# Designing a minibinder for a KANL3/Tex30 hydrolase-like domain

How does a small protein grip a surface that mixes exposed backbone, greasy side chains and charges? Backbone needs hydrogen-bond partners, nonpolar groups favor cover, and charges need water or an opposite charge. This site on a KANL3/Tex30 alpha/beta hydrolase-like domain-containing protein presents all three. The structures and binding effects below may be plausible, but all are computed and none is measured.

Target sequence: MRGQIILSHGADTGPDATKVSLLAEHAETLGWRAIRPDYRREDALGLAAAVPGRLEKLCATIDACAEPPVLAGSSLGAFVSALASCRRKVAGLFLLATPTAIPGYAQPLDLATDVPSLFIHGWRDAICPLEALLGFAGNRRLPLLILDDDHRLGASLPTLAAQLQLFLDTRA

Starting binder, 83 residues: MIEKVKVEEEEKGDYIVKKYFLYKDGKEPVYTLYVSKSKKDPNDNYIKLSDLDSGKPPFKLEFPGKITDEKIKKLIELIKKLK

Predicted complex (target, then binder):
């Protein structure tokens, strides 16, 4: 067992969503234990209202890991994973289609310094426009990969898997 | 801020290569955007952004398929907004 990875699904979906389930299965083939928390109860409260409960659940999941896990997330899951890194020691952040703010939630995107990270974003993302993420990640020279895809990154699944393998192989 | 963009274009066999040199206030570019497009295969394309000051580009690109002039223009406008 090389380590643990927690994969947080986006809003309006669940732990069996295509991206998180494919990446969880891929991580398992690479010798990582994959954990997929179910945030559907928290999400039922609404987008901004889900964040505190999601964060509490993710932090509890991190606390149950014997060693600091890698956090992966999509959209709202990426946002909450980044915030969790400010409250718990983690081994890395693999963040897909990340919003820099959640409407109605006061805390903007933030993440721990000196934690290995990779942001992956779609050029045509109409939900989370690329310009906002460039202002956050690009100006900080945090690793950012831009793909020719939309918010779902559905045409890029093989690329996401390859990038996850590279990321896990180079864990800090 | 980026004040000037210089474009050099060269045909290399089956490829059209465009190099974009982006200047702040000096005589040397601070970014280069390298674009290579195959004339025969719309999926045989290459694009790379280099940050000549820091060595760490603000982003990397993986654009399978067409790289249009509109995409390049928008990328340059995004780069102009970086600090």
């Amino acid at each position: 067992m090389r380590g643990q990875i927690i994969l947080s699904h986006g809003a309006d979906t669940g732990p069996d969503a295509t991206k998180v389930s494919l990446l969880a299965e891929h991580a398992e083939t690479l010798g990582w234990r994959a954990i997929r928390p179910d945030y559907r109860r928290e999400d039922a409260l609404g987008l901004a209202a889900a964040v505190p409960g999601r964060l509490e659940k993710l932090c509890a999941t991190i606390d149950a890991c014997a060693e600091p896990p890698v956090l992966a997330g999509s959209s709202l899951g990426a946002f909450v994973s980044a915030l969790a890194s400010c409250r718990r020691k983690v081994a890395g952040l693999f963040l897909l289609a990340t919003p820099t703010a959640i409407p109605g939630y006061a805390q903007p995107l933030d993440l721990a310094t000196d934690v290995p990270s990779l942001f992956i974003h779609g050029w045509r993302d109409a939900i989370c426009p690329l310009e906002a993420l460039l202002g956050f990640a690009g100006n900080r020279r945090l690793p950012l990969l831009i793909l020719d895809d939309d918010h779902r990154l559905g045409a890029s699944l093989p690329t996401l898997a390859a990038q996850l393998q590279l990321f896990l192989d180079t864990r800090a | 801020m980026i004040e000037k963009v210089k474009v050099e274009e060269e045909e290399k066999g089956d490829y059209i290569v465009k190099k974009y040199f982006l200047y702040k206030d000096g005589k040397e570019p601070v970014y280069t955007l390298y674009v290579s497009k195959s004339k025969k295969d719309p999926n045989d394309n290459y694009i790379k952004l280099s940050d000549l000051d820091s060595g760490k580009p603000p982003f990397k690109l993986e654009f399978p398929g067409k790289i249009t002039d509109e995409k390049i223009k928008k990328l340059i406008e995004l780069i102009k907004k970086l600090k």

The binder's fifth strand pairs with the target strand running from Leu144 to Leu147. The binder's helix lies against the target's Trp123, Glu131 and Leu134, and a binder loop meets the target's Arg141. Every mutation is in the binder, and residues numbered above 83 belong to the target. Each mutant is compared with the working design, the best so far.

## Mutant 1

Are asparagine in place of Tyr31, isoleucine in place of Phe59 and methionine in place of Leu82 likely to make the binder stickier? No, likely far less sticky.

Tyr31, on the third strand, hydrogen-bonds to the target's Arg141. Phe59, in a loop, rests against Leu134, Leu144 and Ile146, while Leu82, near the chain's end, only grazes the target. The mutant has no reliable predicted placement. Shortening two aromatic side chains could remove both a hydrogen bond and nonpolar cover, but the three effects cannot be separated.

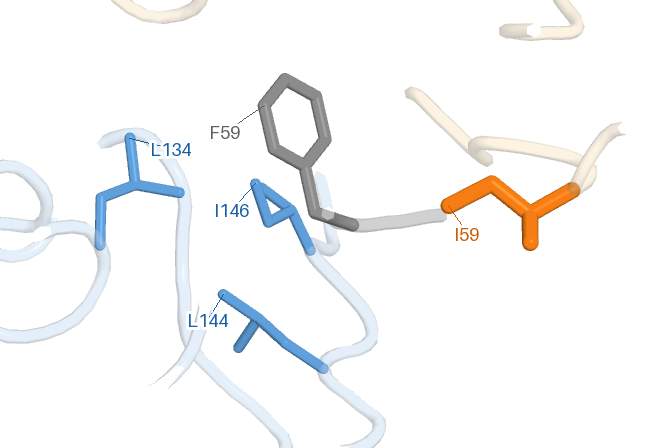
Isoleucine in place of Phe59, overlaid on the earlier pose near Leu134, Leu144 and Ile146, with the old side chain gray, the new one orange and target residues blue. Throughout, dashed lines are the polar contacts of just the one model drawn; the text goes by what most predictions agree on, which may be fewer bonds.

## Mutant 2

If a binder with arginine in place of Lys56 were built, would it beat the working design? Probably not; it would fall far short.

Lys56 sits in a loop, lying against the target's Arg141 and making a backbone hydrogen bond to it. With arginine, the complex cannot be modelled with confidence. Both side chains are positive, and the contacts do not explain the drop.

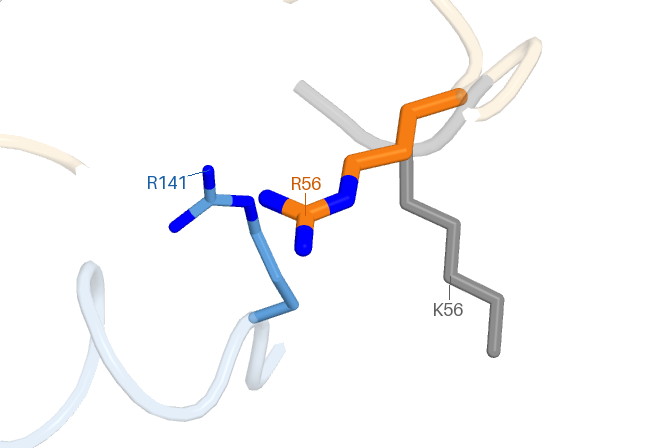
Arginine in place of Lys56, overlaid on the earlier pose beside the target's Arg141.

## Mutant 3

Is tyrosine in place of Phe59 likely to strengthen binding? No, it probably weakens it greatly.

No dependable binding arrangement emerges. Tyrosine adds just a hydroxyl to a ring that touches the target's Leu134, Leu144 and Ile146. In such greasy surroundings, that group may lack room or a hydrogen-bond partner.

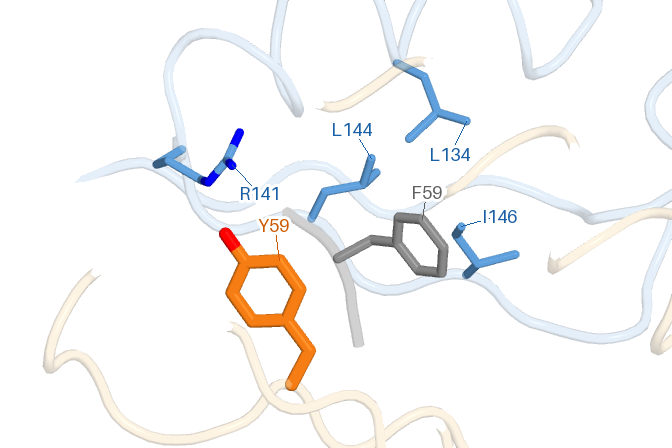
Tyrosine in place of Phe59, overlaid on the earlier pose among the target's Leu134, Arg141, Leu144 and Ile146.

## Mutant 4

Is predicted binding gained or reduced with valine in place of Pro58? Neither; it is about the same.

This loop proline touches the target's Gly138 and Arg141, whereas valine keeps only Gly138. Elsewhere, binder residues Asp51, Glu62 and Leu82 gain packing, while Phe63 loses Ile146, Leu147 and Asp148. The changes may cancel, and proline stays.

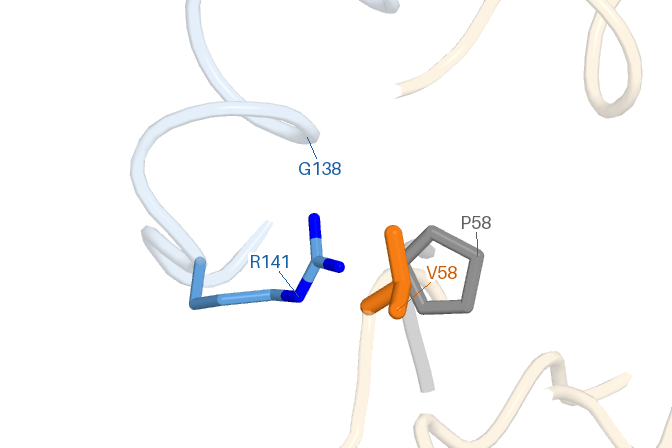
Valine in place of Pro58, with the target's Gly138 and Arg141.

## Mutant 5

Is glutamine in place of Lys56 tolerated without loss of affinity? No, the prediction is that affinity is lost.

Glutamine hardly reaches the target's Arg141, giving up lysine's packing and backbone hydrogen bond. Removing a positive charge near an arginine might sound helpful, but the lost contact appears to matter more.

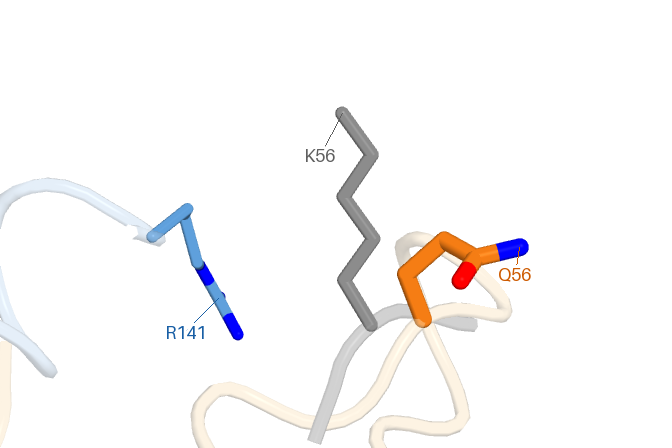
Glutamine in place of Lys56, with the target's Arg141.

## Mutant 6

True or false: with arginine in place of Lys56 and methionine in place of both Phe63 and Lys71, the mutant and the working design bind about equally? False; the mutant is predicted to bind far better.

On the pairing strand, Met63 keeps phenylalanine's contacts with the target's Trp123 and Ile146 but drops Leu147 and Asp148. On the helix, Met71 still lies against Trp123, without lysine's salt bridge to Asp148. Arg56 packs against Arg141 despite their like charges. The binder also shifts: Pro58 leaves Gly138 and Arg141, and Phe59 moves off Leu134 and onto Ala137 and Gly138.

Flexible, nonpolar methionines may fit well around the tryptophan ring. Arg56 fared badly alone, which suggests that one or both methionines matter, though neither is isolated. All three mutations enter the working design.

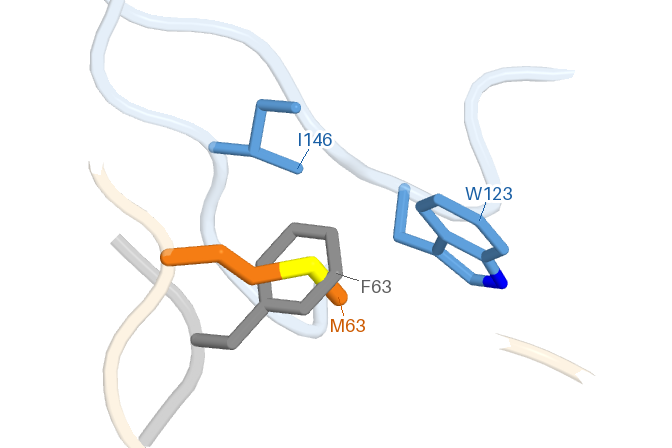
Methionine in place of Phe63 beside the target's Trp123 and Ile146, with the old binder overlaid on the new pose.

## Mutant 7

Is isoleucine in place of Leu61 likely to make the binder stickier? No, likely less sticky.

This strand position keeps the target's Leu144 and Ile146 and adds Leu134. However, the binder's Phe59 loses Leu144, Lys60 loses Pro143 and Leu82 loses Leu134. Isoleucine branches closer to the backbone, which may unsettle its neighbors.

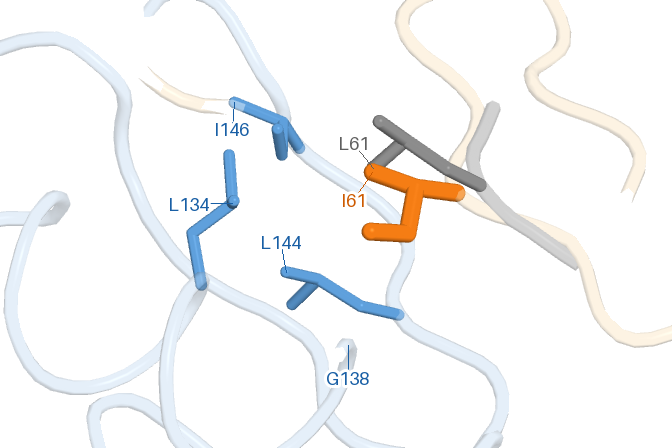
Isoleucine in place of Leu61, with the target's Leu134, Gly138, Leu144 and Ile146.

## Mutant 8

Would a binder with leucine in place of Arg56, arginine in place of Lys60 and isoleucine in place of Leu82 beat the working design? Probably not; it would fall far short.

Leu56 is almost out of reach of the target's Arg141, and the binder's Asp51 and Lys83 lose contacts with that residue too. Arg60 preserves lysine's packing on Pro143 and backbone bond to Leu144, while Ile82 trades Gly135 for Asn139. A looser hold on Arg141 is a plausible cause, but no mutation is tested alone.

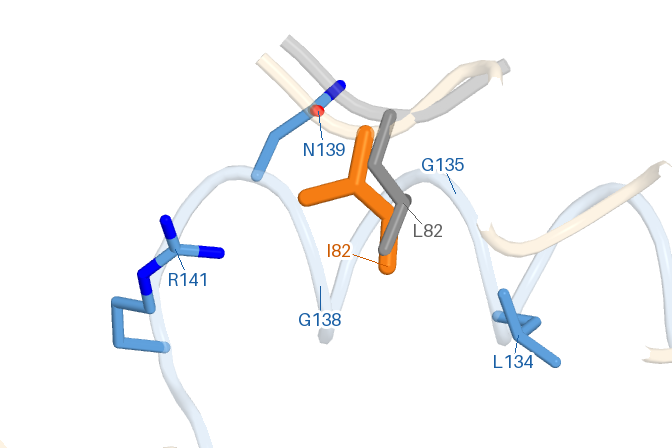
Isoleucine in place of Leu82, with the target's Leu134, Gly135, Gly138, Asn139 and Arg141.

## Mutant 9

Is threonine in place of Phe59 likely to strengthen binding? No, it probably weakens it sharply.

In the working design, the ring spans the target's Ala137, Gly138, Arg141, Leu142 and Leu144. Small, polar threonine probably cannot fill that space, and the mutant's position on the target is uncertain.

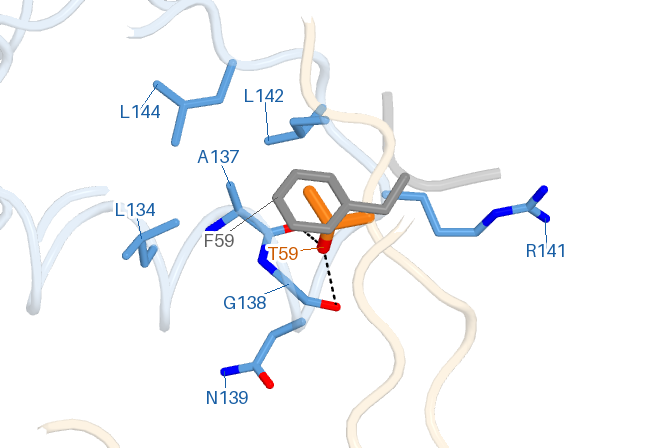
Threonine in place of Phe59, with target residues including Ala137, Gly138, Leu142 and Leu144.

## Mutant 10

Is predicted binding gained or reduced with glutamate in place of Asp53, arginine in place of Phe59 and asparagine in place of Lys60? Greatly reduced.

Asp53, in a loop, only brushes the target's Arg141, while Lys60 contacts Pro143 and Leu144. No convincing complex is found for the mutant. Arg59 would put a charge in a largely nonpolar spot beside Arg141, although the other mutations may contribute.

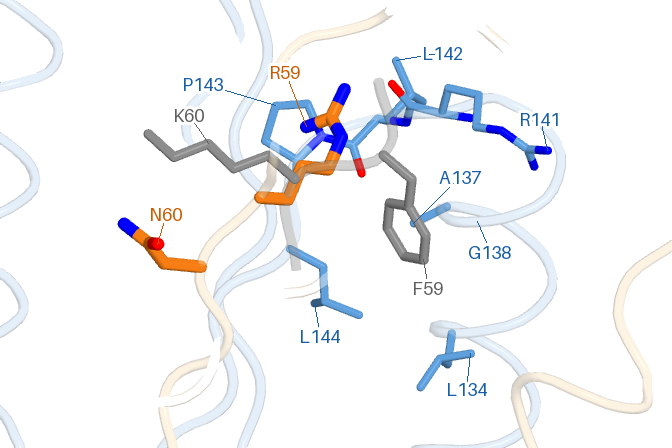
Arginine in place of Phe59 and asparagine in place of Lys60, overlaid on the earlier pose near target residues including Arg141, Pro143 and Leu144.

## Mutant 11

Is serine in place of Phe59 tolerated without loss of affinity? No, a large loss is expected.

The modelling finds no trustworthy placement. Serine is smaller even than threonine and would presumably leave the target surface around Ala137, Leu142 and Leu144 uncovered.

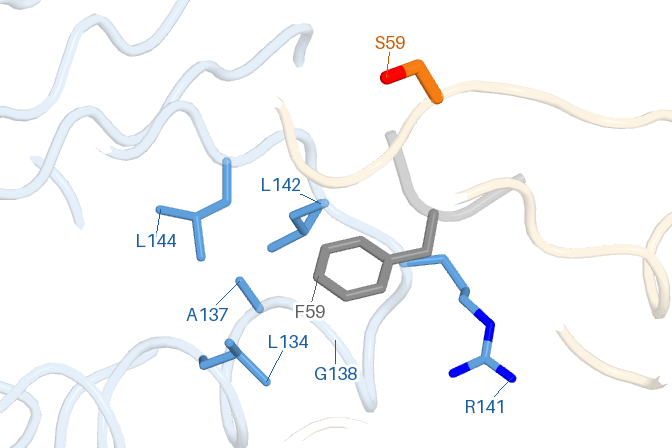
Serine in place of Phe59, overlaid on the earlier pose near target residues including Ala137, Leu142 and Leu144.

## Mutant 12

True or false: with aspartate in place of Met71, the mutant and the working design bind about equally? False; the mutant is predicted to bind far worse.

Aspartate still touches the target's Trp123, but it offers little nonpolar surface and may repel Asp148, the former partner of Lys71. The binder's Phe59 also slips from Ala137 toward Leu134. Keeping a contact seems insufficient when the chemistry is mismatched.

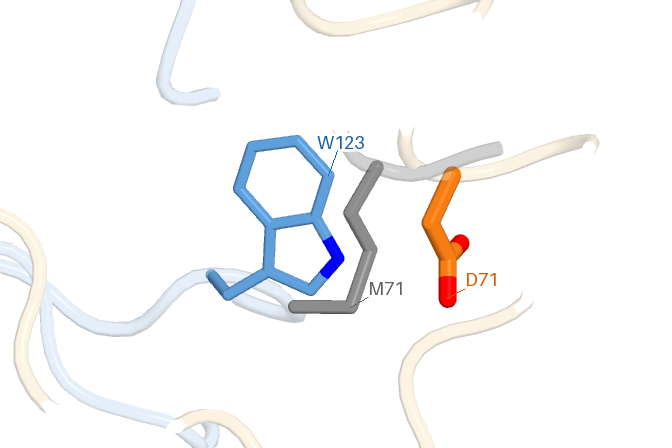
Aspartate in place of Met71, with the target's Trp123.

## Mutant 13

Are glutamate in place of Phe59, leucine in place of Glu62 and aspartate in place of Met71 likely to make the binder stickier? No, likely far less sticky.

The mutant cannot be placed reliably. Two nonpolar contacts become acidic, and Asp71 was already unfavorable alone. Glu62 bonds to the target's Leu144 and Ile146 through its backbone, which leucine could also do, so that mutation's effect remains unknown.

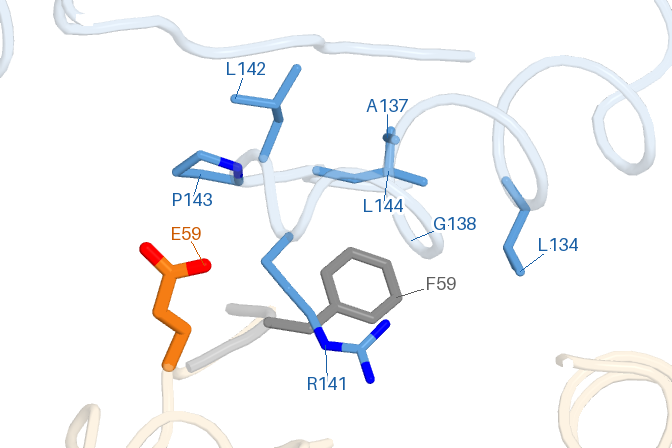
Glutamate in place of Phe59, overlaid on the earlier pose near target residues including Ala137, Arg141 and Leu144.

## Mutant 14

Would a binder with methionine in place of Leu78, alanine in place of Leu82 and leucine in place of Lys83 beat the working design? Probably not; they would be about even.

On the helix, Met78 keeps the target's Glu131 and exchanges Leu134 for Trp123 and Leu130. Ala82 gives up leucine's packing on Leu134, Gly135 and Gly138. Leu83 touches Gly138 but loses backbone bonds to Asn139 and Arg141. New packing may offset the losses, and the working design is unchanged.

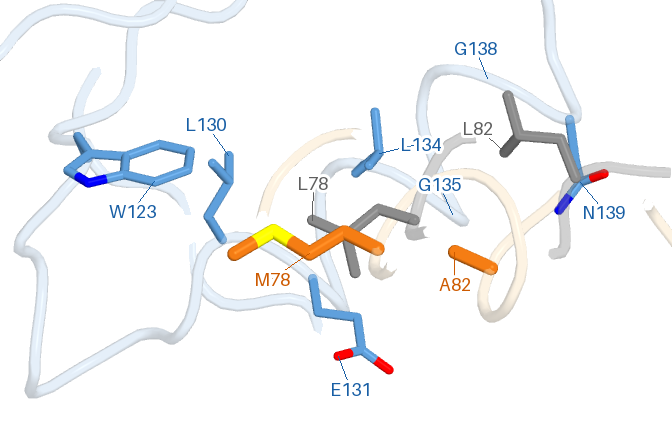
Methionine in place of Leu78 and alanine in place of Leu82, with target residues including Trp123, Leu130, Glu131 and Leu134.

## Mutant 15

Is lysine in place of Pro64 likely to strengthen binding? Yes, it likely does.

Proline, on the pairing strand, rests against the target's Leu145 and Leu147. Lysine keeps Leu145 and adds backbone hydrogen bonds with Ile146 and Asp148, while the binder's Lys66 now reaches Asp148. Proline has no backbone NH to donate, so the gain probably reflects longer strand pairing more than added charge. This mutation is kept.

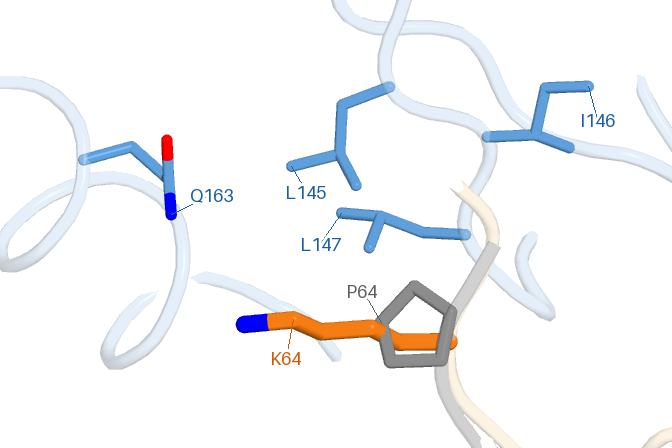
Lysine in place of Pro64, with the target's Leu145, Ile146, Leu147 and Gln163.

## What this target wants from a binder

The best design is mutant 15, carrying Arg56, Met63, Lys64 and Met71. Its interface is modelled with confidence, and it is predicted to bind far better than the starting binder.

Final sequence: MIEKVKVEEEEKGDYIVKKYFLYKDGKEPVYTLYVSKSKKDPNDNYIKLSDLDSGRPPFKLEMKGKITDEMIKKLIELIKKLK

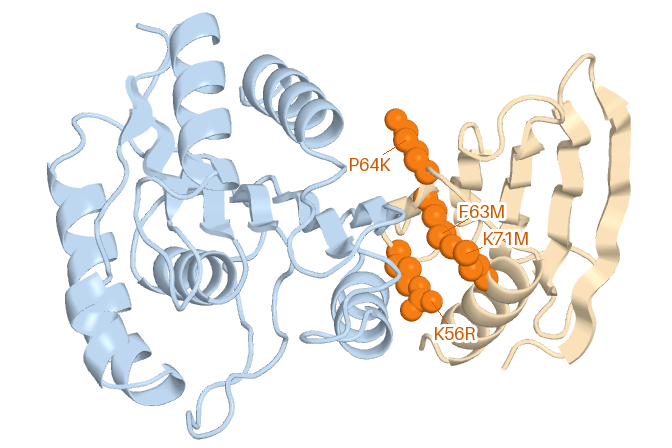
The final complex, with the target pale blue, the binder pale orange and side chains that differ from the start as orange spheres.

The predictions favor a binder strand whose positions 60, 62 and 64 pair with the target's backbone from Leu144 to Asp148, with a hydrogen-bond donor at 64 rather than proline. They favor phenylalanine at 59, where every mutant carrying a replacement fared far worse, and leucine over isoleucine at 61.

Around the target's Trp123, they favor flexible nonpolar side chains at 63 and 71, though these methionines were introduced only together. Position 56 appears to need a long side chain that reaches Arg141, which also forms a salt bridge with the binder's Asp51, but arginine at 56 is favored only alongside the methionines. Position 58 and the binder's far end seem more forgiving. The predictions argue against small or polar side chains at 59, shorter ones at 56 and aspartate at 71.